The surface this nanobody covers on a siderophore-interacting protein from Frondihabitans is built from strands and their adjoining loops, together with the start of the chain. Acidic side chains lie among leucines and prolines, so the binder meets both charged and nonpolar ground. Structures and outcomes here are computed rather than measured, and every effect on binding should be read as a prediction.

Target sequence: MPREFVLLTPEMPGDAAFRSAADAIGVPIALHLDAGGLLARFSTPESDPLVTVLHPQRAPGPDEIARILPGVQPRPGTLEHVWWSDVVVPWGAAQQLAVRLAEAIASALGGTLVDLASPPMPPSTDPAP

Starting nanobody: EVQLVESGGGLVQPGGSLRLSCVGSGRLDGIDVLGWYRQAPGQEPEFLARIIGRDRISYADSVKGRFTISRDLAKSTVYLQMDYLKPEDTAVYYCNALDVNDNIDAWGQGTQVTVSS

Predicted structure:
Amino acid sequence: MPREFVLLTPEMPGDAAFRSAADAIGVPIALHLDAGGLLARFSTPESDPLVTVLHPQRAPGPDEIARILPGVQPRPGTLEHVWWSDVVVPWGAAQQLAVRLAEAIASALGGTLVDLASPPMPPSTDPAP
Amino acid sequence: EVQLVESGGGLVQPGGSLRLSCVGSGRLDGIDVLGWYRQAPGQEPEFLARIIGRDRISYADSVKGRFTISRDLAKSTVYLQMDYLKPEDTAVYYCNALDVNDNIDAWGQGTQVTVSS
Repeated sequence: MPREFVLLTPEMPGDAAFRSAADAIGVPIALHLDAGGLLARFSTPESDPLVTVLHPQRAPGPDEIARILPGVQPRPGTLEHVWWSDVVVPWGAAQQLAVRLAEAIASALGGTLVDLASPPMPPSTDPAP
Repeated sequence: EVQLVESGGGLVQPGGSLRLSCVGSGRLDGIDVLGWYRQAPGQEPEFLARIIGRDRISYADSVKGRFTISRDLAKSTVYLQMDYLKPEDTAVYYCNALDVNDNIDAWGQGTQVTVSS
């Protein structure tokens, strides 16, 4: 199963943010927008997959986010999370590079990246292994 | 590789229900993301529902509470149960399967749903 993240952003993710994130990494990254832009796939120039960002949807309200993503803490000064994008990283990907890229996408959008490393843990503060 | 075939579309009155099926040519238990989308003529595709990994399900706001995605891995099938259908739900409905490790993004040919009185 892939590694899973959620990208919570004030603005809808799009081509400009994806390209900005790829440029910020400091190594060559290929970006493909598939199926009319329904998903963005990031890979190495050798076509090794790194990050896939699924089509964004309107985020649920804060209470539902907290229920779905236990351990997500609103940061002081964070604007409303408007968009929810599911992000998947293949288990065979270069993990450090893939995570840096996912974080760069979040940063380009002023958003938050939530790591779902394991099934969400109910009310525990411990991250999954 | 995966080939997908949707079925179960048709004409239904407002308030009615339909269940769409999407049969995969191979096993779906290795697929990372399974989803349903729809497209009306001249419109961009619209996300409806997806299953990510083992059990993570999400829905577009426009269908939440009315549509239910499920799967039966033994039958290599993904379902979309559609209740309380509205004329705005008229579209061609597509299922999608992503294997992110192999860069596979498979789509079916679609099934027409028409909601009209």

Residues are numbered sequentially along each chain, not by an antibody convention. In the starting model, CDR2 faces the target's E4, L54 and D86, CDR1 touches target P2 and L54, and CDR3 reaches target L39, R41 and P90. Framework residues also contribute. All mutations are in the binder, and each mutant is made from the running best and compared with it, beginning with the starting design.

R56N changes a CDR2 arginine that forms salt bridges with the target's E4 and D86 and rests against its L116. The mutation is predicted to impair binding severely, and the mutant cannot be placed on the target with confidence. Asparagine is short and neutral, so it probably can neither reach both carboxylates nor offset their charge.

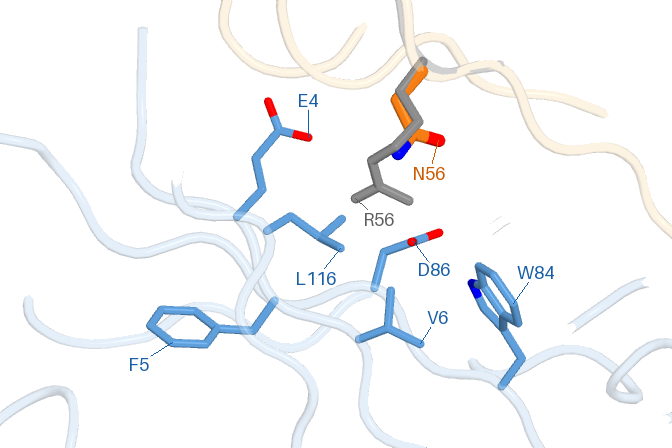
R56N overlaid on the earlier pose near target E4, D86 and L116, with the old side chain gray, the new one orange and target residues blue. In every panel, a dashed line is a polar contact in that particular model; some don't hold up in repeat predictions, and the text doesn't count them.

R50E reverses the charge of another CDR2 arginine, which lies against target L54, hydrogen-bonds to the backbone of target H55 and pairs with target D86. Predicted binding is greatly reduced, and no reliable pose emerges. Glutamate would give up the hydrogen-bond donors and bring a negative charge toward D86, likely turning attraction into repulsion.

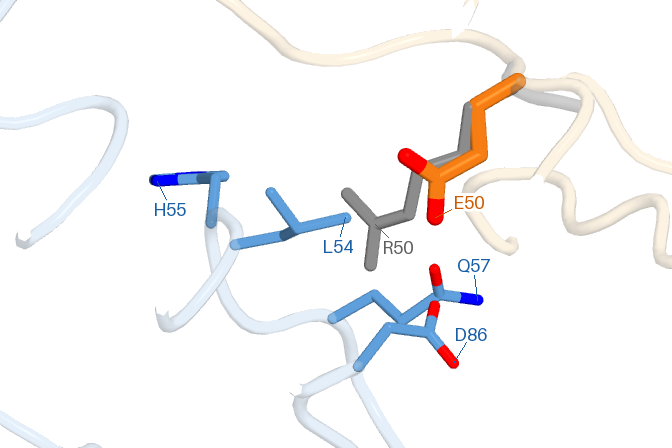
R50E overlaid on the earlier pose, with target L54, H55, Q57 and D86.

G53F puts an aromatic ring on a CDR2 glycine that only grazes target E4. This mutant comes out far behind in the prediction, with its placement uncertain. A plausible explanation is that the ring is too bulky for the space between the loop and the target's N-terminal segment.

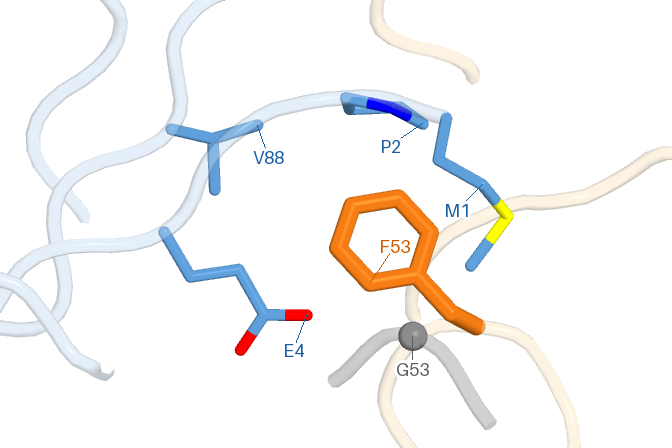
G53F beside target M1, P2 and E4.

In CDR1, D32 sits against the target's P2, and D32E lengthens it by a methylene while keeping its charge. The change is predicted to weaken binding, and the model settles on no dependable pose. The contacts do not explain why so conservative a substitution matters.

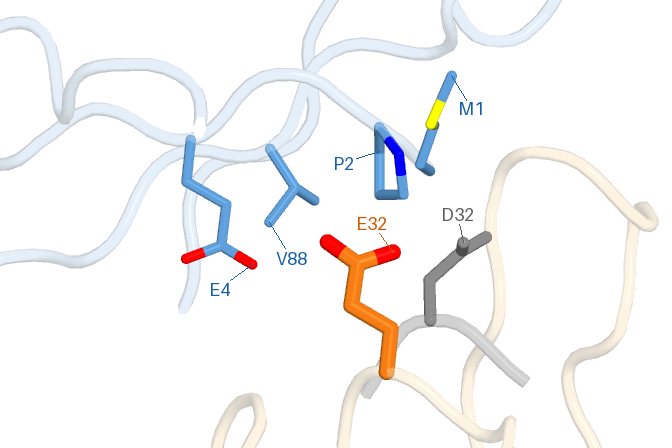
D32E with target M1, P2, E4 and V88.

V100W enlarges a CDR3 valine that leans on target P90. Predicted binding falls sharply, leaving no trustworthy arrangement of the complex. Tryptophan often stacks well on proline, but it needs room, and a site that suits a compact valine may not provide it.

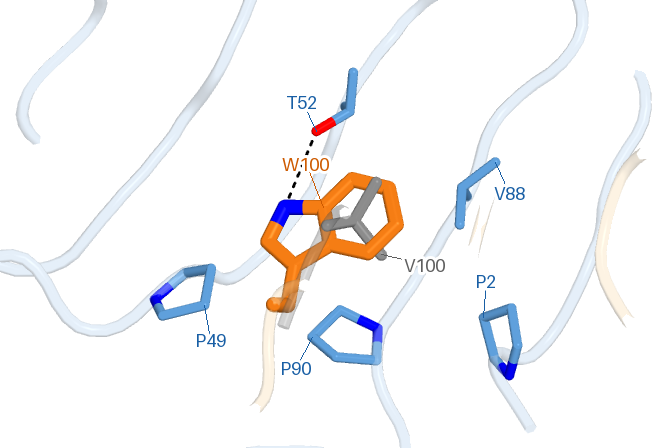
V100W among target P2, P49, V88 and P90.

V33G strips the side chain from a CDR1 residue in contact with target L54. The mutant comes out behind in the prediction and lacks a convincing pose. Losing the nonpolar contact is one likely cost, and glycine may also loosen the loop.

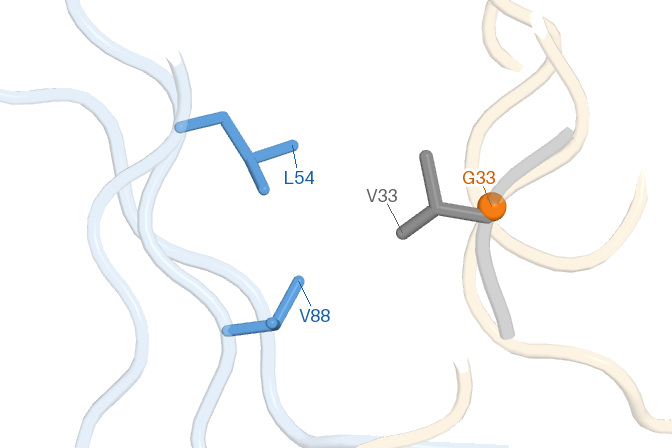
V33G overlaid on the earlier pose, near target L54 and V88.

N101Y replaces a CDR3 asparagine whose partner is target P90. This mutation is predicted to improve binding, and the mutant becomes the running best. The tyrosine packs against the target's M1, P2, P90 and W91 and hydrogen-bonds to the backbone of M1 and W91, while binder V100 gains contact with target P2. A ring with a polar tip seems well suited to spanning these two stretches of target, offering the prolines a flat surface and the exposed backbone a bonding partner.

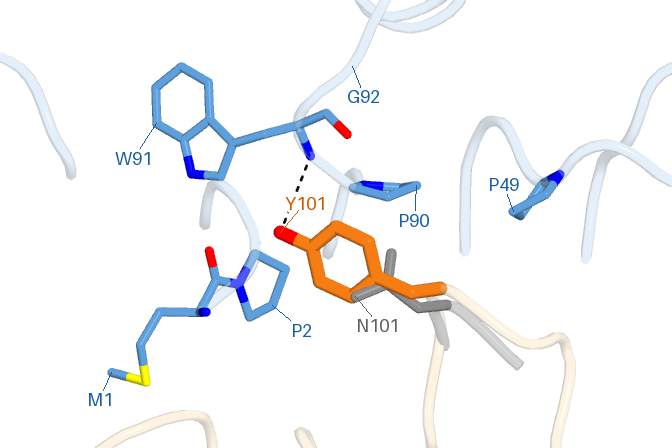
N101Y with target M1, P2, P90 and W91.

I52T/R56G/L98Y/V100E alters CDR2 and CDR3 together. Beforehand, I52 touches the target's E4, L54 and D86, R56 bridges its E4 and D86, L98 meets its L39, and V100 lies against its P2, V88 and P90. The combination is predicted to weaken binding greatly, and no credible pose is found. Removing R56 could be enough, given the R56N result, but the other changes also disturb nonpolar contacts and their shares cannot be separated.

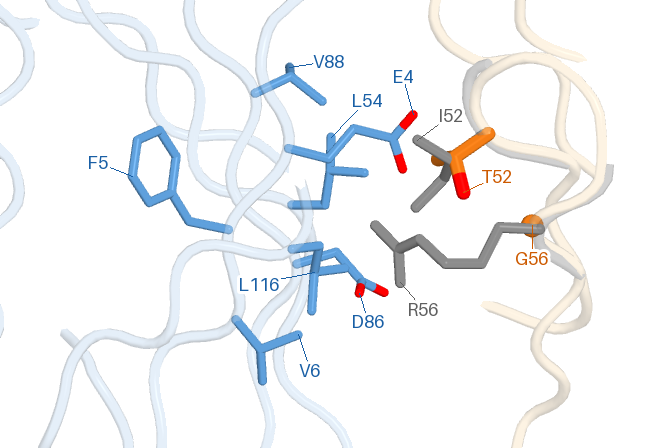
R56G and I52T overlaid on the earlier pose, with target E4, L54, D86 and L116.

D29E/G53S pairs a change at a CDR1 aspartate that has no lasting target contact with one at the glycine that skims target M1 and E4. Predicted binding is essentially unchanged, and the mutant is not kept. E29 remains out of steady contact, while S53 touches target M1 and hydrogen-bonds to target E4. Position 53 evidently accommodates serine more readily than phenylalanine, although a new hydrogen bond need not bring a net gain, perhaps because it replaces one to water.

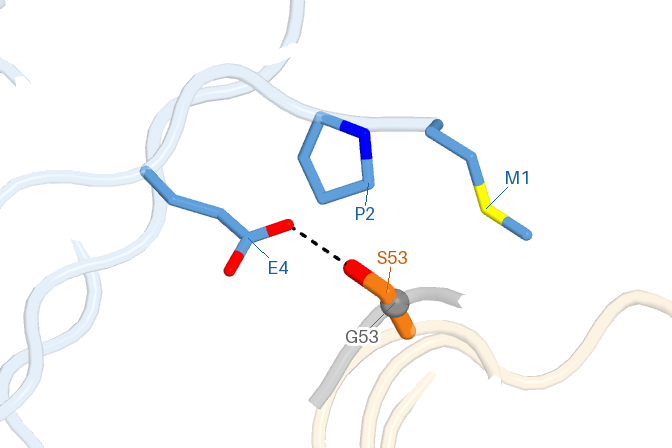
G53S next to target M1, P2 and E4.

I52L moves the branch point of the CDR2 side chain that lies against target E4, L54 and D86. It is predicted to impair binding. Leucine keeps those partners and adds target V88, and binder R50 now packs against target D86. The added contacts do not account for the loss, which may reflect a subtle difference in fit within this particular loop.

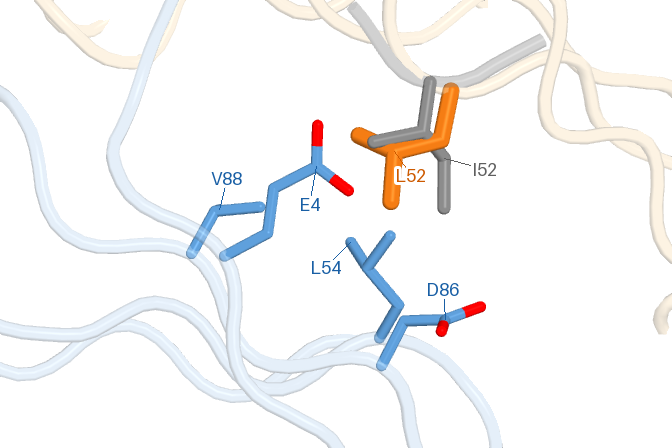
I52L among target E4, L54, D86 and V88.

G53S/D55G/Y59R/D105N combines CDR2 changes with one in CDR3. Of the old residues, G53 brushes the target's N-terminal segment, D55 has no persistent partner, Y59 hydrogen-bonds through its backbone to target Q57, and D105 lies close to the like-charged target D34. The mutant comes out ahead in the prediction, and all four mutations enter the running best.

N105 now hydrogen-bonds to target D34 and rests on target R41. R59 keeps the backbone bond, while S53 and G55 touch the target only lightly. In the framework, Y37 shifts from target L38 to A35, which binder P45 also meets. Replacing a repulsion with a hydrogen bond is an attractive explanation, but D105N is not tested alone and the gain belongs to the set.

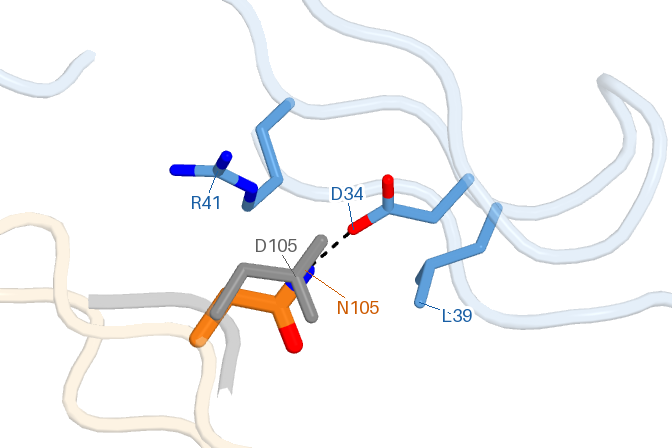
D105N with target D34, L39 and R41.

D32E/Y101D changes the aspartate on target P2 and the tyrosine that spans target M1, P2, P90 and W91. Predicted binding is much reduced. E32 still touches P2, and D101 retains P90 and the bond to the W91 backbone, but it no longer reaches M1 or P2. Framework contacts rearrange, and binder R50 loses a hydrogen bond to target Q57. Losing the ring probably matters, though D32E is also unfavorable alone and may share the cost.

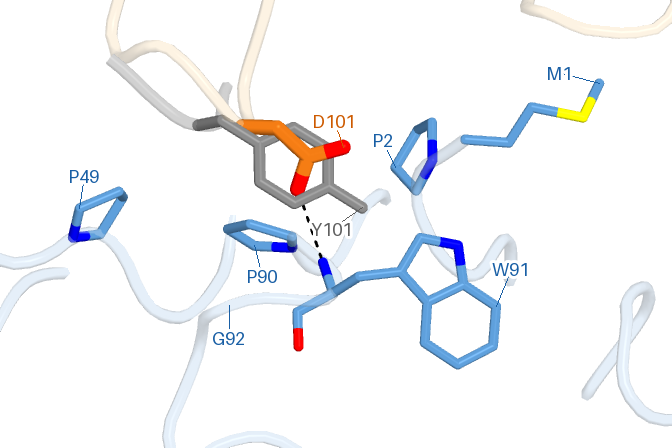
Y101D with target M1, P2, P90 and W91.

I52L/S58G changes the isoleucine against target E4, L54 and D86, together with a CDR2 serine that by now hydrogen-bonds to target D86. The pair is predicted to strengthen binding and is carried forward as the running best. L52 has the same partners as the isoleucine, while G58 gives up the hydrogen bond and only grazes target Q57.

Since I52L alone is unfavorable in the earlier background, its effect seems to depend on its surroundings. Glycine may give the loop room to seat the leucine, or the mutations adopted in between may have changed the fit. The contacts do not distinguish these possibilities.

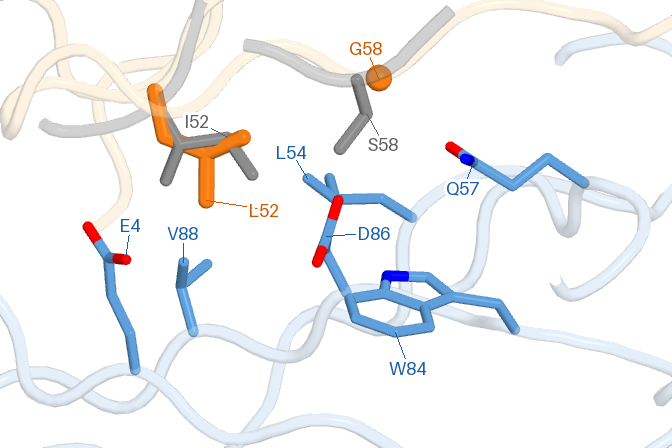
I52L and S58G near target E4, L54, Q57 and D86.

L98A shortens the CDR3 leucine that meets target L39. A large loss of binding is predicted, and the mutant has no well-defined pose. Alanine probably leaves a gap where two leucines had shielded each other from water, suggesting that this modest-looking contact is important.

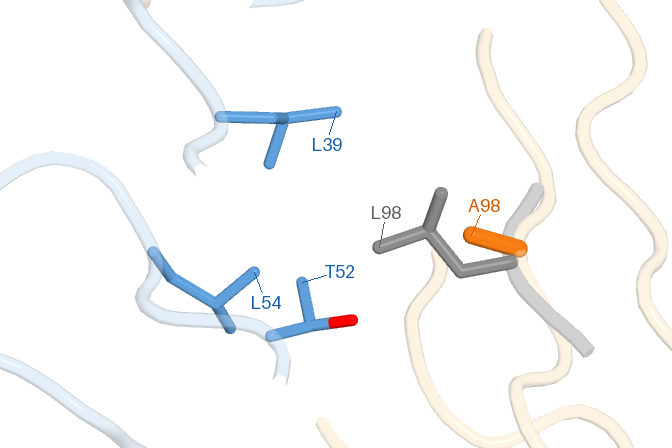
L98A with target L39, T52 and L54.

D32V/R50I/R59H/Y101I touches every CDR. D32 sits on target P2, R50 engages target L54, H55, Q57 and D86, R59 lightly meets target Q57, and Y101 links the target's N-terminus to its P90 and W91. In the prediction this mutant comes out far behind, without a reliable placement. Isoleucine can supply neither the salt bridge of R50 nor the ring and hydroxyl of Y101, so these losses are likely contributors, though neither is isolated here.

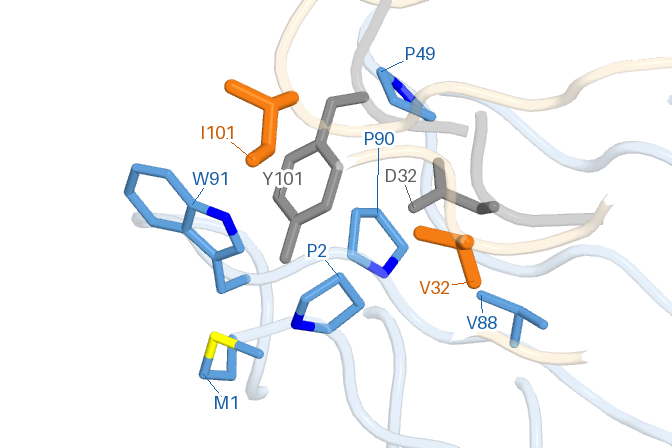
Y101I and D32V with target M1, P2, P90 and W91.

V33Y/N105D enlarges the valine on target L54 and restores an aspartate where N105 bonds to target D34 and touches target R41. The pair is predicted to impair binding heavily, and the pose becomes uncertain. Tyrosine may crowd L54, and aspartate would renew the repulsion with D34. Earlier designs dock with D105 present, so that charge alone may not explain the result.

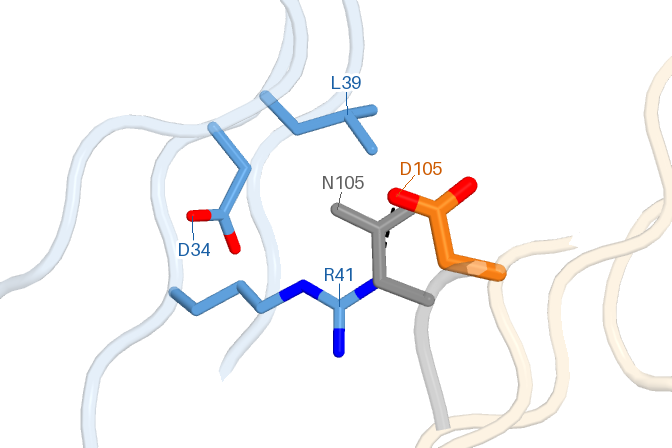
N105D beside target D34, L39 and R41.

The best design overall is the one reached with I52L/S58G, which carries I52L/G53S/D55G/S58G/Y59R/N101Y/D105N relative to the start. Its predicted binding is greatly improved over the starting nanobody, and its interface is modelled with confidence.

Final nanobody: EVQLVESGGGLVQPGGSLRLSCVGSGRLDGIDVLGWYRQAPGQEPEFLARILSRGRIGRADSVKGRFTISRDLAKSTVYLQMDYLKPEDTAVYYCNALDVYDNINAWGQGTQVTVSS

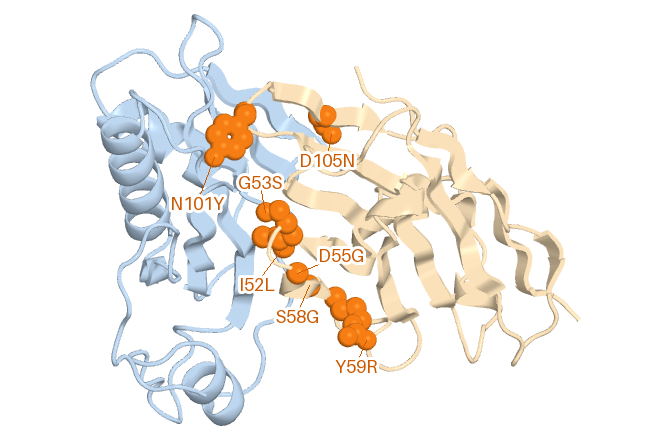
The final complex, with the target pale blue, the binder pale orange and side chains that differ from the start as orange spheres.

The predictions favor a binder that answers the target's acidic E4 and D86 with long, positive side chains. Binder R50 and R56 have the strongest support, and R54 also pairs with E4 in the final model. Around them, the target's nonpolar residues call for closely fitted aliphatic partners: binder V33 on L54, L98 on L39, and V100 against P2, V88 and P90. Tyrosine at binder position 101, joining the target's N-terminus to P90 and W91, gives the clearest predicted gain from a single mutation.

With less certainty, the predictions favor neutral asparagine at binder position 105, opposite target D34, and leucine at 52 in a loop that also has glycine at 58. Binder position 53 is best kept small, and 32 as aspartate. The changes to avoid are removing or reversing the charge at binder positions 50 and 56, trimming the side chains at 33 and 98, and placing large rings at 53 or 100.